# Mutating a minibinder against an actinomycete VRR-NUC domain protein

The starting design is a 65-residue, three-helix minibinder that lies across the strands of its target, a VRR-NUC domain-containing protein from Actinomycetes.

Target: MSAWVRRNTAVESDVEKHLLAACRQAGFLCLKFTSPARSGVPDRALITKAATVFVELKRPGQTPRRQQEEMQKKMRRAGAVVANASTVAEVEALVDELVSFNENCPTLHETGLGS

Starting design: QNKDYIEAVKERHKKQAKIALDIIQDEKGYKKFFKELAKEYLETDDDDIKFAIEATIEIVKELLQ

Folding the sequences together gives this model.
């Protein structure tokens, strides 16, 4: 119970753990997005009912490296949604935004086209 | 109109997956991502998430051919 009321003090591992917990609570997938052959790919693919977005996790105060910036720029120019998060507060804001977006979208059940 | 929404959501998921996987161009990465998607597909009871996974898997399968 008290573990759900946290101060926003983050190291990189705390940011990732919080993202996973927040996604689990929201019903979102947070899948590892791995490319051993390519540098700068985002760490996670978040899949919700209405959206797929990619997330790069950083230490607080750290700017993206050049290779990460180049990859994100290329992905965004092609139309991909890529977010950066380096604090627990930024993770919470990202997930809350996705929750709000999804709450404004009908489910398959509500559309009458469920399986 | 509901069909138009459902198709738009499907195409949104496919577009994101295609862009990311085309840029990465890493077959080992594709196989790992597919394995995670398949696991989640079998474990989830949420039809909306299943739909999103199906759309994403279509792209992964195309790239693994």
């Amino acid at each position: 119970m008290s573990a759900w009321v946290r101060r926003n003090t983050a190291v990189e591992s705390d940011v990732e753990k919080h993202l996973l917990a927040a996604c689990r609570q929201a019903g979102f997938l947070c899948l590892k997005f791995t490319s051993p052959a390519r540098s700068g790919v985002p760490d996670r693919a978040l899949i919700t009912k209405a959206a797929t977005v990619f997330v790069e996790l950083k230490r607080p105060g750290q700017t993206p490296r050049r290779q990460q910036e180049e990859m994100q720029k290329k992905m965004r120019r092609a139309g991909a949604v890529v977010a950066n998060a380096s604090t627990v507060a930024e993770v919470e804001a990202l997930v809350d935004e996705l929750v709000s977006f999804n709450e404004n979208c009908p489910t398959l059940h509500e559309t009458g086209l469920g399986s | 109109q509901n069909k138009d929404y459902i198709e738009a959501v499907k195409e949104r998921h496919k577009k994101q997956a295609k862009i990311a996987l085309d840029i990465i161009q890493d077959e080992k990465g594709y196989k790992k991502f597919f394995k995670e998607l398949a696991k989640e597909y079998l474990e989830t009871d949420d039809d909306d998430i299943k739909f999103a996974i199906e759309a994403t898997i279509e792209i992964v399968k195309e790239l693994l051919q």

Helix 1 runs from target T111, past the A50–T52 stretch, to target M71 and V41, and the following loop meets target S35–R38. Helix 2 covers target L29, L31 and F33, while helix 3 reaches target K49 and L108. All structures and binding outcomes here are computed, not measured.

## Q16->E and D26->Q

With Q16->E and D26->Q, predicted binding is essentially unchanged. Binder Q16 hydrogen-bonds to the backbone of target G79 and V81, and binder D26 to target S35 and A37. Neither replacement keeps a steady contact, but the binder adopts a different pose, so the tie says little about the original one. The starting design remains the current lead.

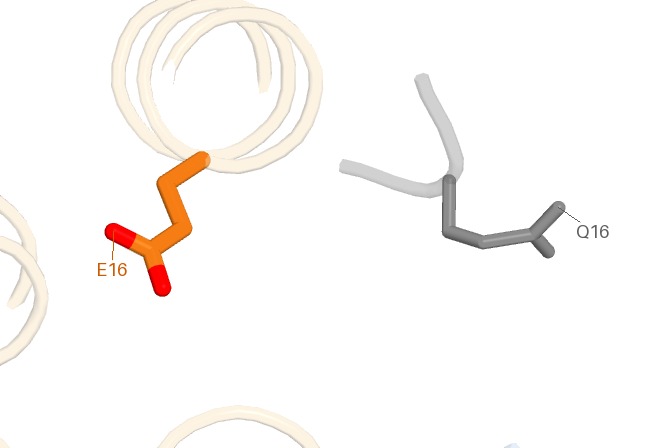
Q16->E, with the old binder overlaid on the new pose (old side chain gray, new orange); target residues, blue in other close-ups, are too distant to draw. These views use one predicted model apiece and draw its polar contacts as dashes; some don't hold up in repeat predictions, and the text doesn't count them.

## A52->E

A52->E makes predicted binding much weaker. Binder A52 only grazes target I47 and T48, and with glutamate there is no reliable pose. A long, charged side chain probably cannot fit against this largely nonpolar spot.

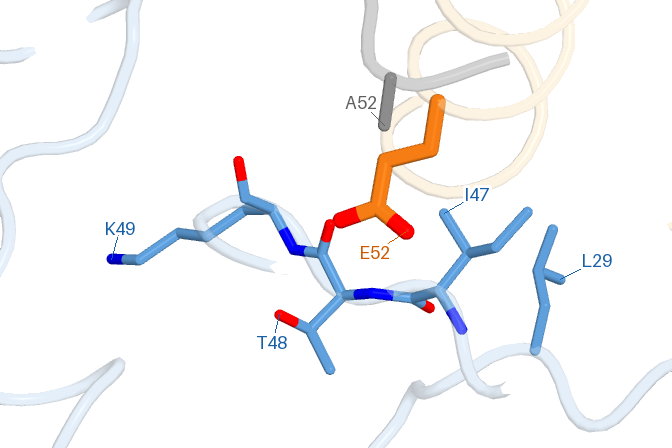
A52->E overlaid on the earlier pose, with target L29, I47, T48 and K49.

## F33->A, E36->D, L37->F and T56->V

The candidate carrying F33->A, E36->D, L37->F and T56->V is predicted to bind more weakly. Binder F33 rests on target L31, F33 and A45, and alanine loses all of this. Binder D36 drops the hydrogen bond to the target K32 backbone, and V56 makes no lasting contact. Binder F37 keeps target L31 and adds I47, apparently without making up for the losses.

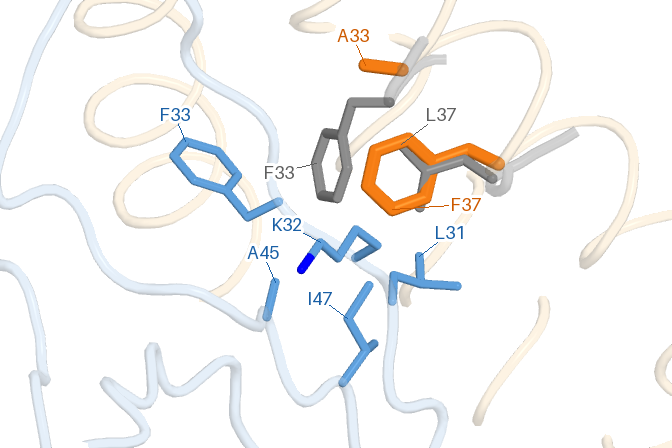
F33->A and L37->F, with target L31, K32, F33, A45 and I47.

## Q16->K, A20->S, I24->V and E36->L

Predicted affinity is far lower with Q16->K, A20->S, I24->V and E36->L. No dependable pose emerges, so the cause is unresolved. The mutations put at risk the hydrogen bonds of binder Q16 and E36, along with the nonpolar fit of binder A20 and I24 around target F33.

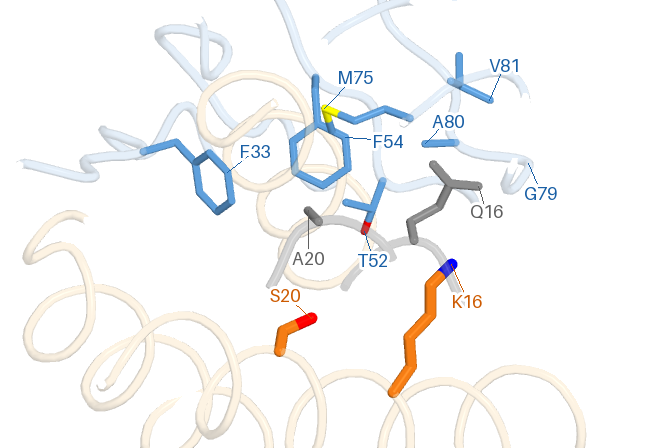
Q16->K and A20->S overlaid on the earlier pose, with target residues including F33, F54, G79 and V81.

## D26->N

D26->N reduces predicted binding. Binder D26 hydrogen-bonds to target S35 and the A37 backbone, whereas asparagine merely brushes target P36. Binder H13 also loses its bond to target T52. The shapes are similar, which suggests that this pose favors the carboxylate, a stronger hydrogen-bond acceptor.

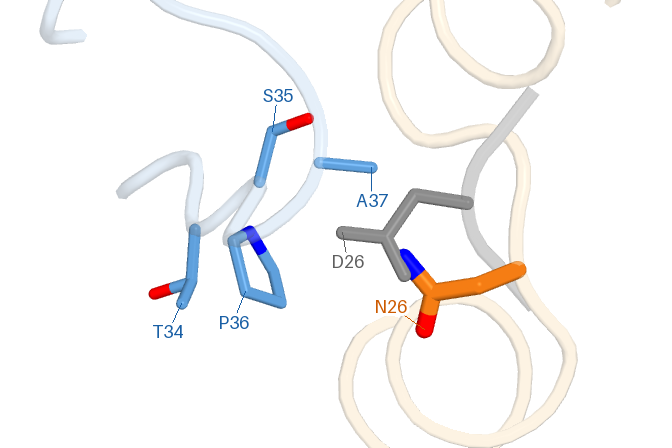
D26->N beside target T34, S35, P36 and A37.

## D48->E

With D48->E, predicted binding is stronger. Glutamate in helix 3 keeps the contacts with target K49 and T107 and the hydrogen bond to the target L108 backbone. It also packs against L108, plausibly thanks to its extra methylene. Nearby, binder D46 gains a salt bridge to target K49. This candidate becomes the current lead.

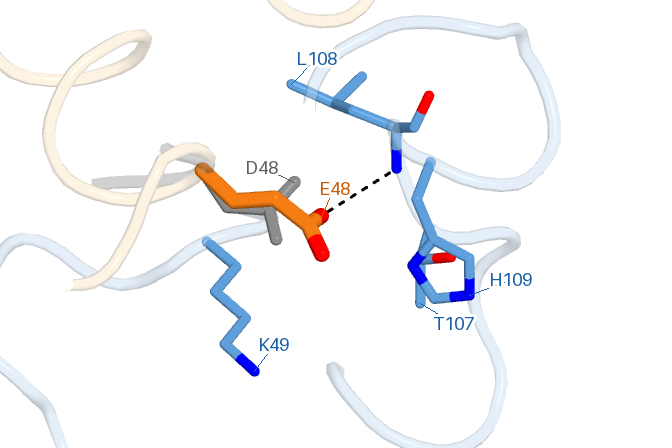
D48->E with target K49, T107, L108 and H109.

## G29->L and D47->P

G29->L and D47->P together improve predicted binding. Binder G29 has no steady contact, while leucine lies against target F33, T34 and S35, probably extending the nonpolar interface. Binder position 47 stays clear of the target, though proline may steady the start of helix 3. Their separate contributions are unknown, and both are carried forward.

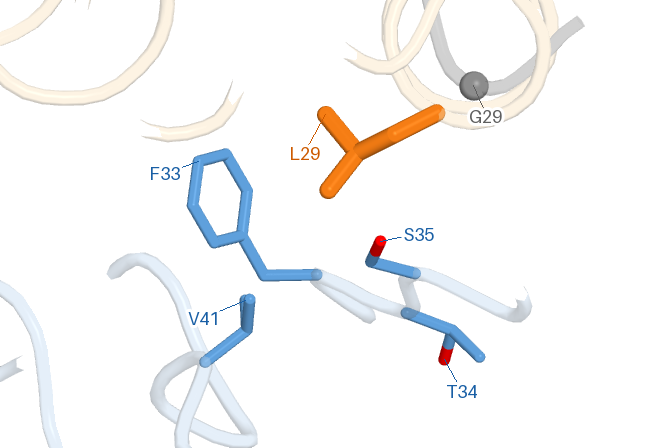
G29->L with target F33, T34, S35 and V41.

## Y5->F, H13->K, D26->K and I49->Q

Combining Y5->F, H13->K, D26->K and I49->Q gives much weaker predicted binding. The pose shifts, and binder K13 loses the histidine's hydrogen bonds to target T48, K49 and T52. Binder K26 leaves the target S35 loop, F5 leaves target L108, and Q49 gives up target T48 and K49, retaining only L29. Several anchors go at once, so none can be singled out.

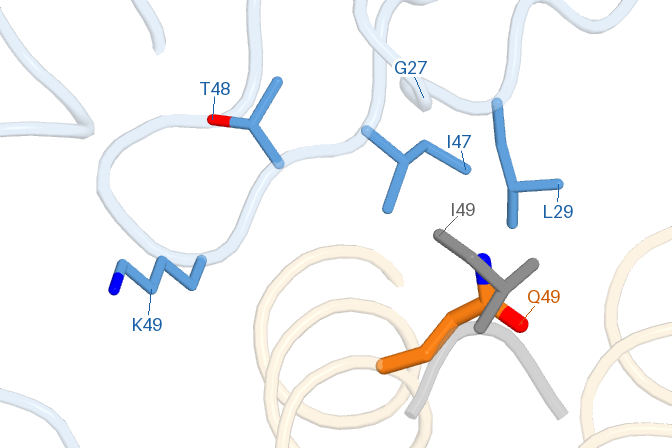
I49->Q with target G27, L29, I47, T48 and K49.

## K15->R, I24->A, K32->R and E36->D

The design with K15->R, I24->A, K32->R and E36->D is predicted to bind more tightly. Binder R32 gains a hydrogen bond to the target T34 backbone, despite lying near the like-charged target K32. Binder D36 sits closer against target L31, and R15 just reaches target A78 and G79. Binder A24 gives up packing on target F33 and R38 but keeps V41 and its backbone bond to R38. No single mutation can be credited, and all four enter the current lead.

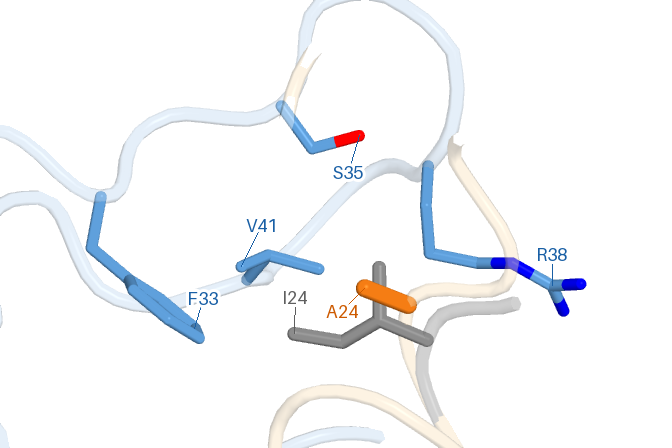
I24->A with target F33, S35, R38 and V41.

## L37->T and A52->T

Predicted binding is sharply reduced by L37->T and A52->T. Binder T37 nearly loses the leucine's contact with target L31, while binder T52 presses more closely on target I47 than alanine does. Polar, branched threonine may suit neither of these greasy surfaces.

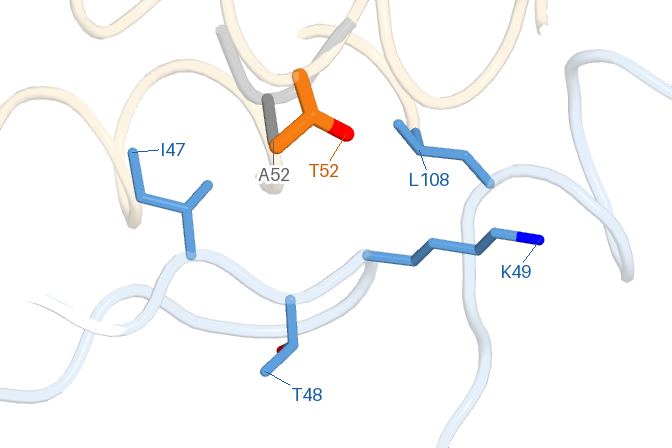
A52->T with target I47, T48, K49 and L108.

## I23->F

I23->F leaves predicted affinity about the same. Like isoleucine, phenylalanine lies against target M71, K74 and M75, and the backbone bond to target R38 moves from binder position 24 to 23. This patch seems to accept either hydrophobic shape. The current lead keeps I23.

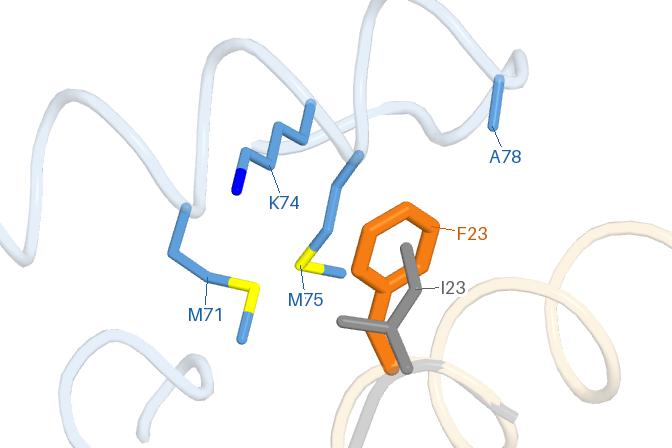
I23->F with target M71, K74, M75 and A78.

## Y5->E, A24->G, D46->S and A52->G

With Y5->E, A24->G, D46->S and A52->G, predicted affinity is much lower. Binder E5 still touches target P106 but loses the tyrosine's hydrogen bond to its backbone and the packing on target L108. Binder G24 loses the bond to target R38, while S46 and G52 shed already faint contacts. The glycines may also loosen their helices.

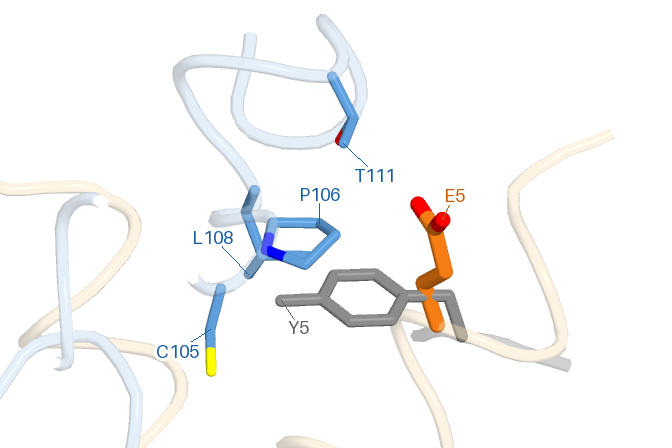
Y5->E with target C105, P106, L108 and T111.

## Q16->E and E40->R

Q16->E paired with E40->R is predicted to bind far more weakly. Binder R40 covers target L29 and L31 as glutamate does, but binder E16 loses target A80 and the backbone bonds to G79 and V81. Glutamate cannot donate hydrogen bonds as glutamine can, a plausible cost in this pose. The earlier tie involving E16 came with a different pose, and the charge reversal at binder position 40 may also matter.

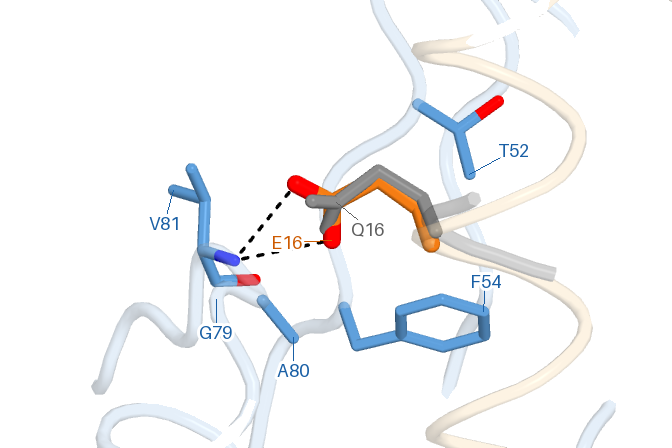
Q16->E with target T52, F54, G79, A80 and V81.

## R12->Y and A17->F

For R12->Y and A17->F, predicted binding is much weaker. Binder Y12 trades the arginine's backbone bond with target A50 for one with T52. Binder A17 scarcely meets target F54, while phenylalanine also contacts target F33, A45, I47 and T52. The contacts alone do not explain the decline, though crowding is possible.

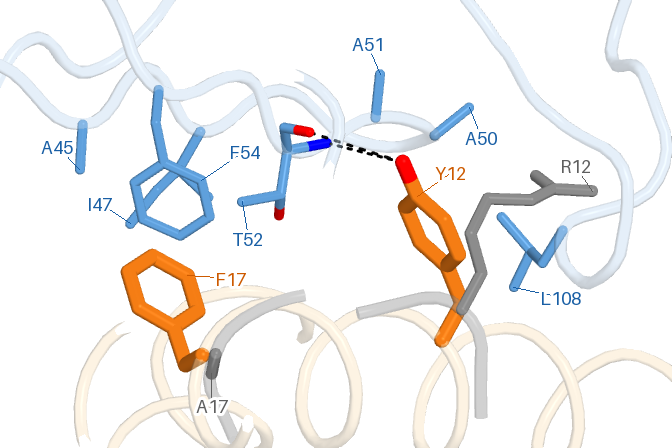
R12->Y and A17->F, with target residues including A45, I47, A50, T52 and F54.

## F33->E

F33->E greatly reduces predicted binding. The binder's ring on target L31, F33 and A45 gives way to a carboxylate that only skims target F33 and T34, and binder A24 and E40 lose contacts too. Together with the earlier candidate containing F33->A, this suggests that the site needs a large hydrophobic group.

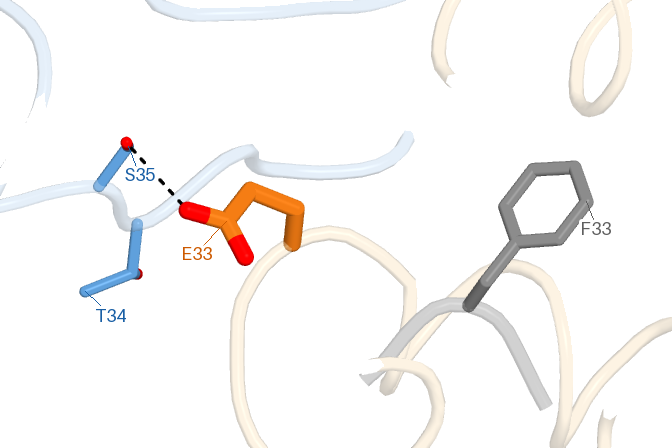
F33->E, with the old binder overlaid on the new pose, near target T34 and S35.

## N2->Y

Predicted binding is little changed by N2->Y. Binder N2 touches target T111 and hydrogen-bonds to its backbone, while tyrosine makes no steady contact. This tip of helix 1 probably contributes little, and the mutation is not kept.

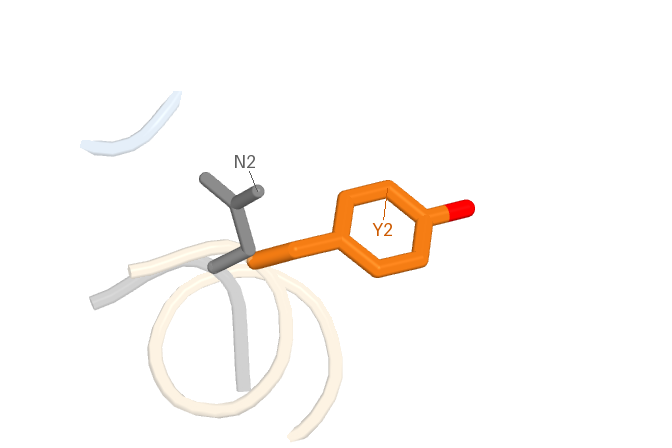
N2->Y, with the old binder overlaid on the new pose and no target residue near enough to draw.

## The overall best design

The best design carries K15->R, I24->A, G29->L, K32->R, E36->D, D47->P and D48->E. Its predicted binding is much stronger than that of the starting design, and its interface is modelled with confidence.

Final design: QNKDYIEAVKERHKRQAKIALDIAQDEKLYKRFFKDLAKEYLETDDPEIKFAIEATIEIVKELLQ

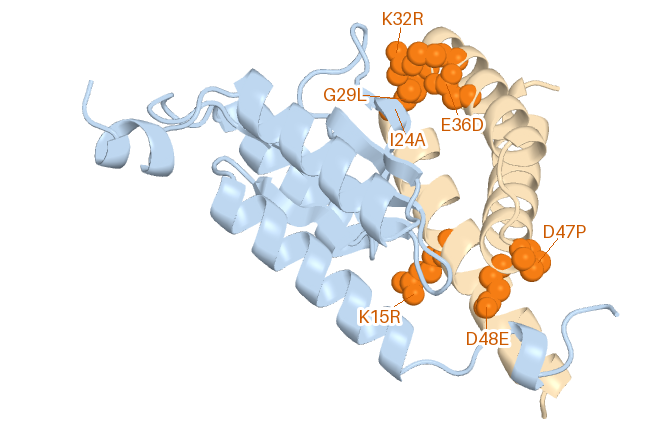
The final complex, with the target pale blue, the binder pale orange and the mutated side chains as orange spheres.

## What the target wants

The predictions favor hydrophobic cover over the target's strands, edged by hydrogen bonds. The clearest single-mutation evidence supports binder F33 on target L31, F33 and A45, an aspartate at binder 26 for the target S35 loop, a glutamate at binder 48 reaching target L108, and a small alanine at binder 52.

Combined mutations give less certain support to leucines at binder 29 and 37, tyrosine at 5, and the hydrogen-bonding H13 and Q16. Binder position 23 takes isoleucine or phenylalanine, and position 2 tolerates losing its contact.

The modelled outcomes argue against acidic residues at binder 33 or 52 and against even an amide at 26. They also suggest caution with glycines in the helices and with bulky rings at binder 12 and 17, where added contact comes with weaker predicted binding.